# Nanobody variants against an NfeD-like C-terminal domain

The starting design is a 124-residue nanobody (VHH) that the prediction cannot seat on its target in any dependable way. The target is an NfeD-like C-terminal domain-containing protein from Gammaproteobacteria.

Target sequence: MEFVEIELTQGNINNNHLYLSSVLEFFPPDSIGGSNESSLAPRVLEVHSGIASPVRTDIAGDKKIFRRRAWIGEFFEVHNLAAGDRVVIEKTGTDRYHVYPKRT

Starting design: QVQLVESGGGLVQAGGSLRLSCAASGRTSSINNIGWFRRAPGKEREFVATILWKSGSEFYTDSVKGRFTISRDHAKNTVSLQMNSLRPEDTAVYYCAARIGKTTYVIAEKYDYWGQGTRVTVSA

Co-folded model of the target and the binder:
């Protein structure tokens, strides 16, 4: 089992973004796609939020977020997350990741 | 570059408690997490618990959840493992270990620095 933890900032909450920059090395380098000239990266990840069906996505290289991110706002709302709260990203299989709140 | 020293092991009856300590020294600012592992006779090291150095977030193996508590003392640069409701199957040599980097692992091969171990014996 391997995982990383992200502390949410007000910027995360305000923009409905989960910034991955502090933990980018946790993900396969070939899952990081381009920004303005990009197709998807050659490797996509299966992301399980626990609140909806899994999302298949790469990582956008400019903002360092999951490219498919529509679920983030609902995830923050369902879990009542705010700045200072923490989120865990756990690798649960080949190219499979589970995202969940760390309650403290 | 990082030195770890465990203490607090001993002999205790089932149902009892022990508190282990792990003193970290050296370049401790690079530590991602401190973990506790244990090795029972004839077995491989297994993960027990870890605490993330900066956030203080705690993670436990299922068999110790609710019985063991990991904590960090910011002033003393130490990590402690409070072990309550001890059982004979908790008998092992307990090791603290430090991981450098940003990814947290629960497998021993990913840890960079190790203490010498402290023996815990839980009698029936």
């Amino acid at each position: 089992m391997e995982f990383v933890e992200i502390e949410l900032t007000q910027g995360n909450i305000n923009n409905n973004h989960l910034y991955l920059s502090s933990v980018l090395e946790f993900f396969p380098p070939d899952s990081i796609g381009g920004s303005n000239e990009s197709s998807l990266a050659p490797r996509v990840l299966e992301v399980h939020s626990g609140i909806a069906s899994p999302v298949r996505t790469d990582i956008a290289g400019d903002k360092k977020i999951f490219r498919r991110r529509a679920w983030i706002g609902e995830f923050f709302e369902v879990h009542n997350l705010a700045a200072g709260d923490r989120v865990v990203i756990e690798k649960t299989g080949t190219d499979r990741y589970h995202v969940y709140p760390k309650r403290t | 570059q990082v030195q770890l020293v465990e203490s607090g092991g001993g002999l205790v009856q089932a149902g009892g408690s022990l508190r282990l300590s792990c003193a970290a020294s050296g370049r401790t600012s690079s530590i991602n997490n401190i973990g506790w592992f244990r090795r029972a006779p004839g077995k491989e090291r297994e993960f027990v618990a870890t605490i993330l150095w900066k956030s203080g977030s705690e993670f436990y193996t299922d068999s110790v959840k609710g019985r063991f508590t990991i904590s960090r003392d910011h002033a003393k640069n130490t990590v402690s493992l409070q072990m309550n409701s001890l059982r004979p199957e908790d008998t092992a040599v307990y090791y603290c270990a430090a991981r450098i980097g940003k990814t947290t692992y629960v497998i021993a091969e990913k840890y960079d620095y190790w203490g010498q171990g402290t023996r815990v014996t839980v009698s029936a």

Every structure here is computed, and every effect reflects how a predicted interface is rated, with nothing measured. Each round makes one change to the parent, meaning the best design so far. Residues are numbered sequentially along each chain, without an antibody numbering scheme.

## Round 1: T104V

Binder T104 in CDR3, whose contacts are unknown in the unsettled starting complex, becomes valine. The modelled interaction gets stronger, and the change is carried forward. V104 lies against target F3, and their backbones share a hydrogen bond. Trading a hydroxyl for a methyl keeps the branched shape, and the added nonpolar surface may help this poorly anchored loop settle along the target strand.

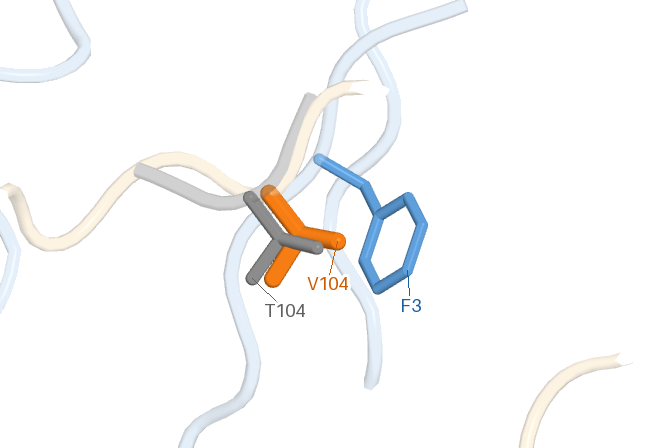
T104V beside target F3, with the old side chain in gray, the new one in orange and the target in blue. Here and below, any dashes link polar atoms that lie close in one sampled model; the text counts only contacts that most of the models share.

## Round 2: G101R

Arginine replaces binder G101, a CDR3 residue with no consistent target contact. The variant comes out behind in the prediction, so glycine stays. The binder no longer has a reliable placement. No lost contact at this position explains that, though the loop may need glycine's flexibility or small size.

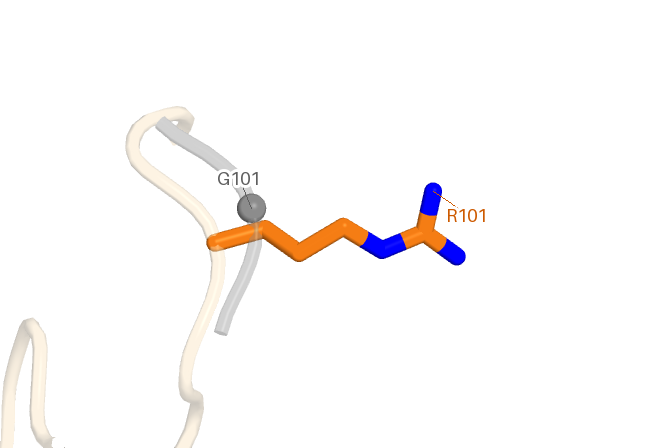
G101R, with no target residue near enough to be drawn.

## Round 3: S57G

In CDR2, binder S57 hydrogen-bonds to target E5 and rests against target K102. Changing it to glycine is expected to hurt a great deal, and the parent is kept. The variant's position on the target is uncertain. Glycine has no hydroxyl to offer the glutamate, and it may also loosen the loop.

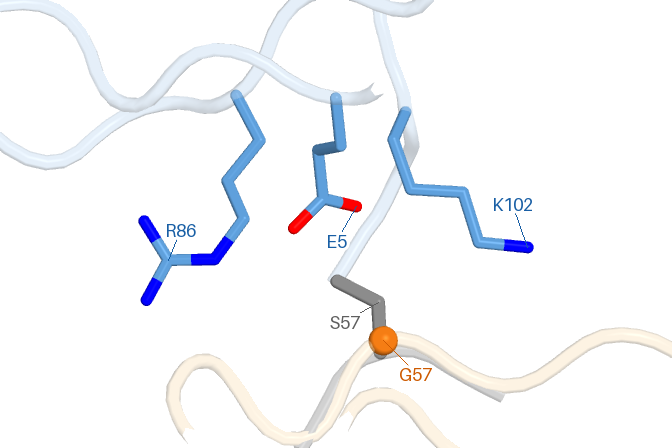
S57G laid onto the parent's pose, with target E5, R86 and K102.

## Round 4: K102V

The binder's own K102, in CDR3, only grazes target F3, V4, S22 and E25. With valine in its place, the modelled interaction gets much stronger, and this variant becomes the parent. V102 sits against target E25 and hydrogen-bonds to it through the binder backbone. Lysine looks like the natural partner for a glutamate, but a compact nonpolar side chain probably lets the loop fit more closely.

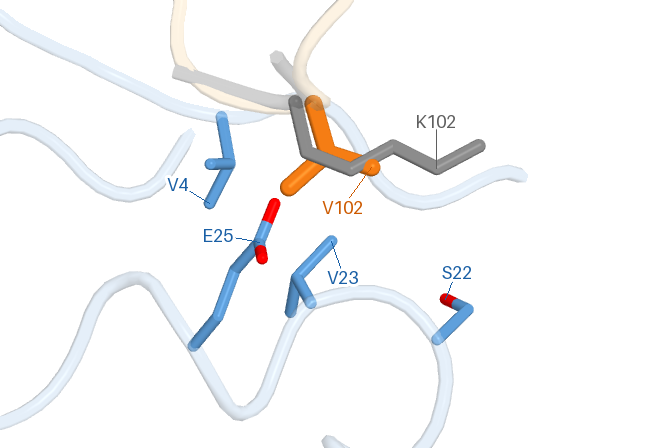
Binder K102V with target V4, S22, V23 and E25.

## Round 5: V104L

Binder V104, which touches target F3 and pairs with its backbone, is lengthened to leucine. The result is expected to be a far weaker binder and is set aside. No clear binding arrangement emerges. Leucine is also hydrophobic, so shape is the likely problem: it is larger and lacks the beta-branching, a fork next to the backbone, that favors an extended strand.

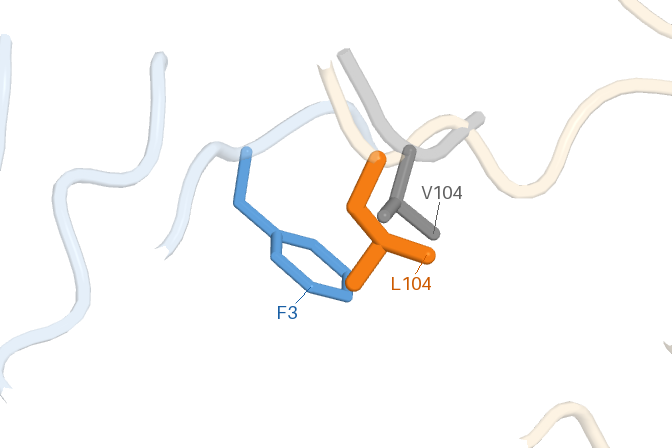
V104L superimposed on the parent's pose, beside target F3.

## Round 6: Y105R

Binder Y105 in CDR3 leans on target E2 and is changed to arginine. The prediction puts this variant far behind, so tyrosine remains. R105 still contacts target E2 and even forms a salt bridge with it, so the contacts do not explain the loss. An exposed charge pair may be worth less than the ring's contribution to the shape of the loop.

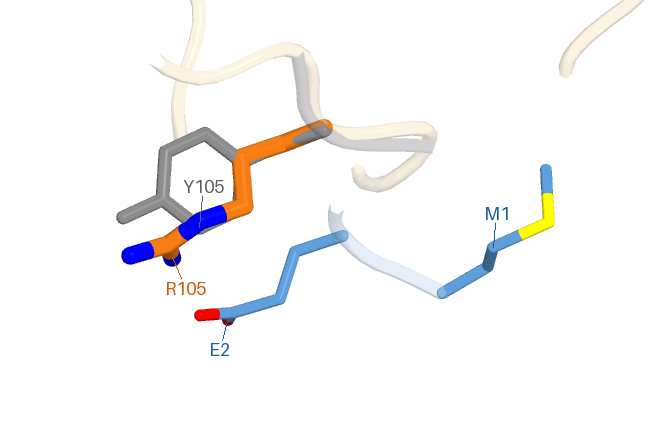
Y105R with target M1 and E2.

## Round 7: S57Y

Tyrosine takes the place of binder S57, the CDR2 residue that bonds to target E5 and touches target K102. The modelled interaction gets much weaker, and serine is retained. The complex is too uncertain to assign new contacts. Tyrosine carries its hydroxyl far out on a bulky ring, and together with the glycine result this suggests a need for a short hydrogen-bond donor.

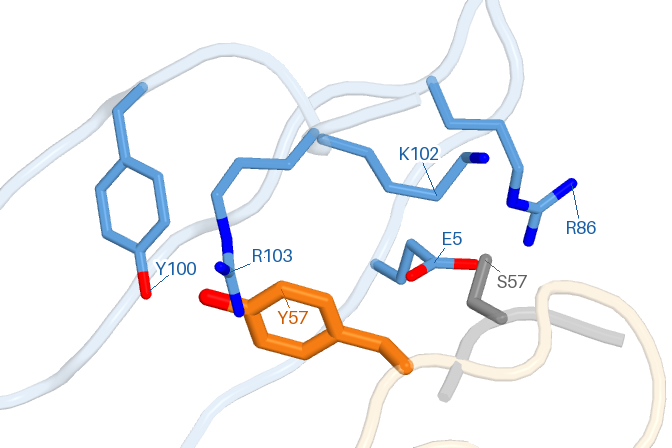
S57Y among target E5, R86, Y100, K102 and R103.

## Round 8: V102T

Binder V102, which meets target E25 through packing and a backbone hydrogen bond, becomes threonine. This is expected to hurt badly, and the parent stands. The nanobody loses its defined position on the target. Since the two side chains have nearly the same shape, valine's nonpolar character appears to matter as well as its size.

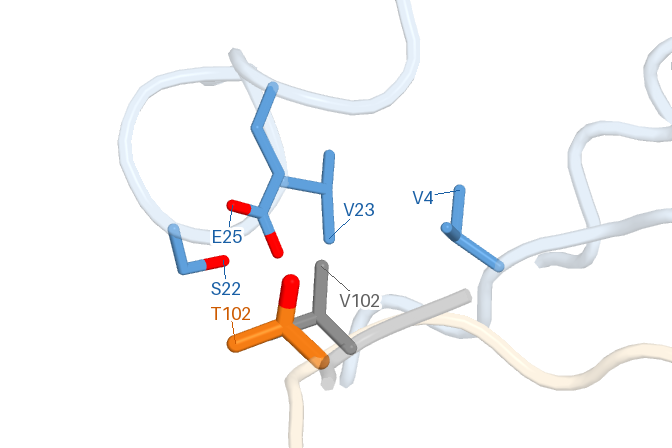
V102T placed on the parent's pose, with target V4, S22, V23 and E25.

## Round 9: T103I

Binder T103 in CDR3 contacts target F26 and is replaced by isoleucine. The variant comes out ahead in the prediction and is the new parent. I103 keeps the contact with target F26 and also reaches target V4 and E25. A larger hydrophobic side chain, still beta-branched, probably fills more of the space between the target's strand and helix.

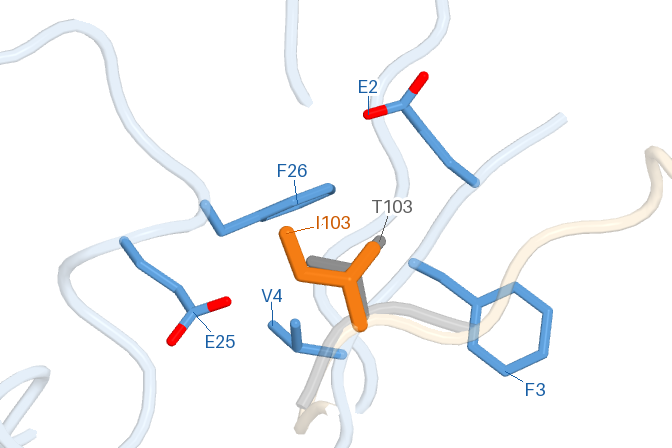
T103I with target E2, F3, V4, E25 and F26.

## Round 10: V104T

Binder V104, the backbone partner of target F3, returns to the starting threonine. The modelled interaction is about the same, and the parent keeps valine. T104 makes the same backbone hydrogen bond and still lies against target F3. Valine's advantage in round 1 seems to depend on context: with binder V102 and I103 in place, either small branched residue serves.

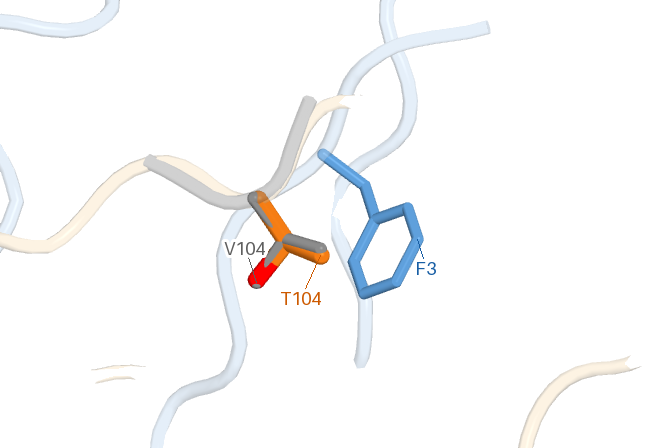
V104T next to target F3.

## Round 11: L52K

Binder L52 in CDR2 rests on target E5 and is exchanged for lysine. A much weaker binder is expected, so the change is dropped. K52 hardly meets target E5 despite their opposite charges. Leucine's close fit is probably lost, and a flexible charged chain that prefers water offers little in return.

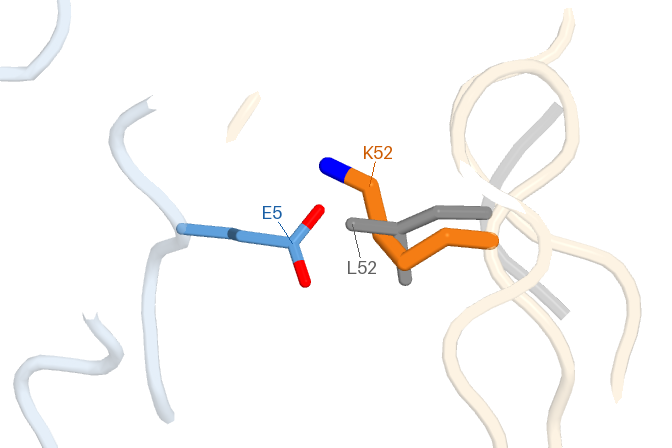
L52K beside target E5.

## Round 12: V102K

In the current parent, binder V102 lies against target E25. Restoring the starting lysine makes the modelled interaction weaker, and valine stays. The lysine again only brushes target F3, V4, S22 and E25. This agrees with round 4 and suggests that a compact nonpolar residue remains useful here with binder I103 next door.

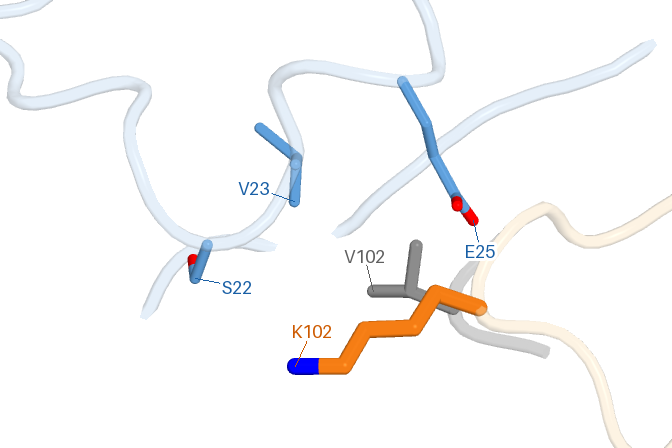
Binder V102K with target S22, V23 and E25.

## Round 13: F59Y

Binder F59 in CDR2 sits against target F3, V88 and K102. Changing it to tyrosine leaves the design roughly level in the prediction, so phenylalanine is kept. Y59 preserves those contacts and adds a hydrogen bond to target E5. The new bond may only repay the cost of drawing the hydroxyl out of water.

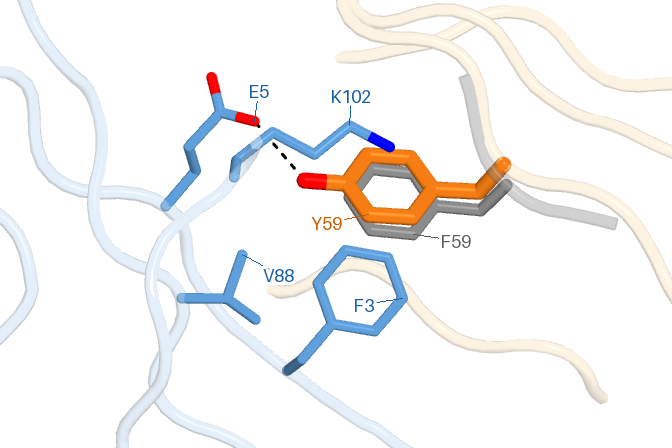
F59Y with target F3, E5, V88 and K102.

## Round 14: F59A

Binder F59 is cut back to alanine, removing the ring that spans target F3, V88 and K102. The change is expected to hurt and is not adopted. Of those partners, A59 reaches only target F3, which binder L52 now touches too. That extra contact apparently cannot replace the broad surface of an aromatic ring.

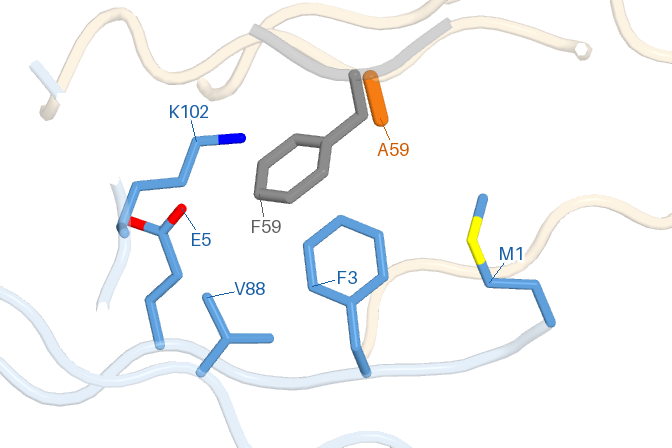
F59A with target M1, F3, E5, V88 and K102.

## Round 15: V106W

Binder V106 in CDR3 nestles against target M1, with a hydrogen bond between their backbones. Tryptophan at this position comes out far behind in the prediction, leaving the parent unchanged. No trustworthy arrangement of the complex is found. The large ring may crowd the start of the target chain and disturb the backbone pairing.

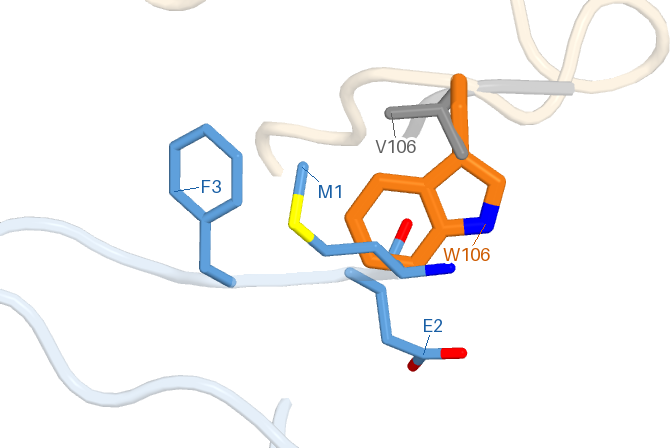
V106W laid onto the parent's pose, with target M1, E2 and F3.

## Round 16: L52A

Binder L52, in contact with target E5, is shortened to alanine. The modelled interaction weakens sharply, and leucine is retained. Where the variant would sit is unclear. Read alongside the lysine result, this suggests that the position needs both nonpolar character and enough bulk to reach the target.

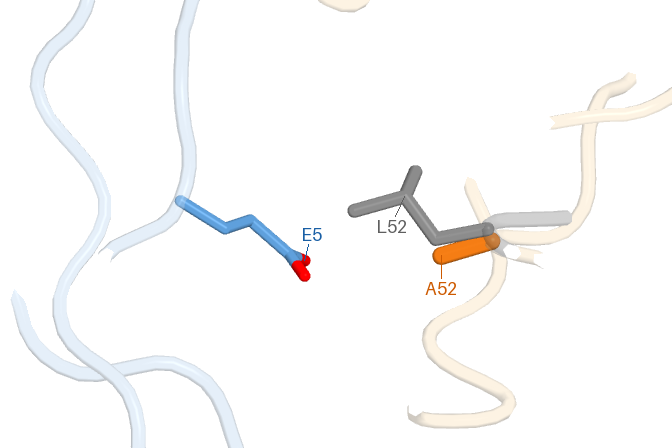
L52A next to target E5.

## Round 17: I103P

Proline replaces binder I103, which touches target V4, E25 and F26. The variant is expected to be a far weaker binder and is not carried forward. The prediction settles on no dependable placement. Proline lacks isoleucine's reach and constrains the backbone, which could upset the adjacent pairing of binder V104 with target F3.

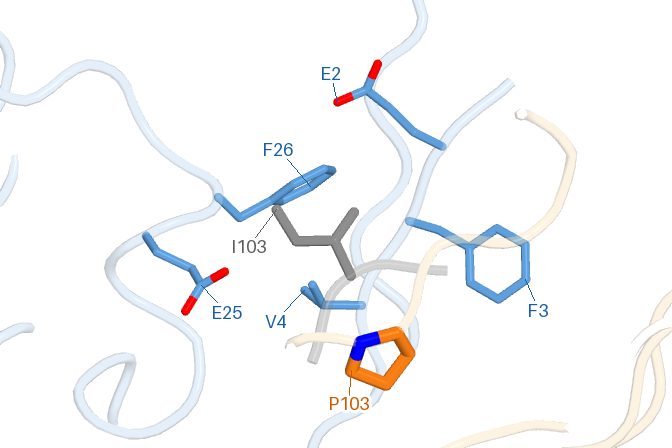
I103P superimposed on the parent's pose, with target E2, F3, V4, E25 and F26.

## The resulting design

The best design overall is the parent established in round 9, K102V+T103I+T104V. It comes out far ahead of the start in the prediction, and its interface is modelled with confidence.

Final design: QVQLVESGGGLVQAGGSLRLSCAASGRTSSINNIGWFRRAPGKEREFVATILWKSGSEFYTDSVKGRFTISRDHAKNTVSLQMNSLRPEDTAVYYCAARIGVIVYVIAEKYDYWGQGTRVTVSA

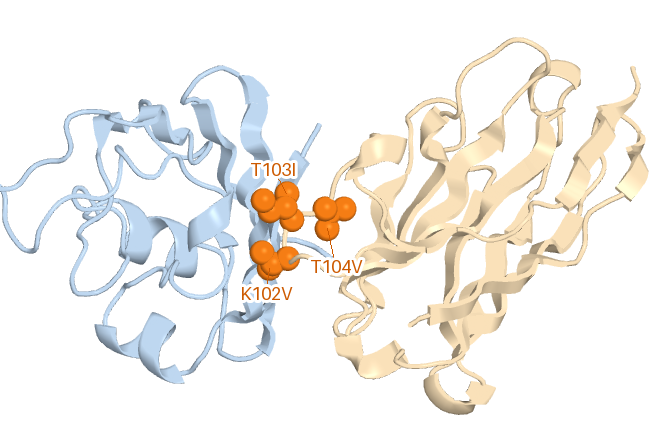
The whole final complex, with the target in pale blue, the binder in pale orange and the side chains that differ from the start as orange spheres.

## What this target wants from a binder

The predictions favor a CDR3 that runs along the start of the target chain, with binder V104 and V106 bonding backbone to backbone with target F3 and M1, respectively. Binder position 104 suits a small beta-branched residue, either valine or threonine once its neighbors fit well, and position 106 prefers valine to tryptophan. Between them, binder Y105 lies on target E2. Binder position 102 does best with compact, nonpolar valine against target E25, while position 103 benefits from isoleucine's reach to target V4, E25 and F26.

In CDR2, the predictions favor leucine at 52 against target E5, serine at 57 to hydrogen-bond to that glutamate, and an aromatic ring at 59 over target F3, V88 and K102. Binder S55 also bonds to target E5 and touches target R86, and the backbone of binder E58 bonds to target K102, although neither binder position is varied here.

The predictions disfavor placing lysine or arginine at binder positions 52, 102 or 105 simply because a target glutamate is near. They also argue against extra bulk at 57, 101, 104 or 106, trimming the side chains at 52, 57 or 59, threonine at 102 and proline at 103. Across these variants, close fit and backbone pairing appear to count for more than matching charges.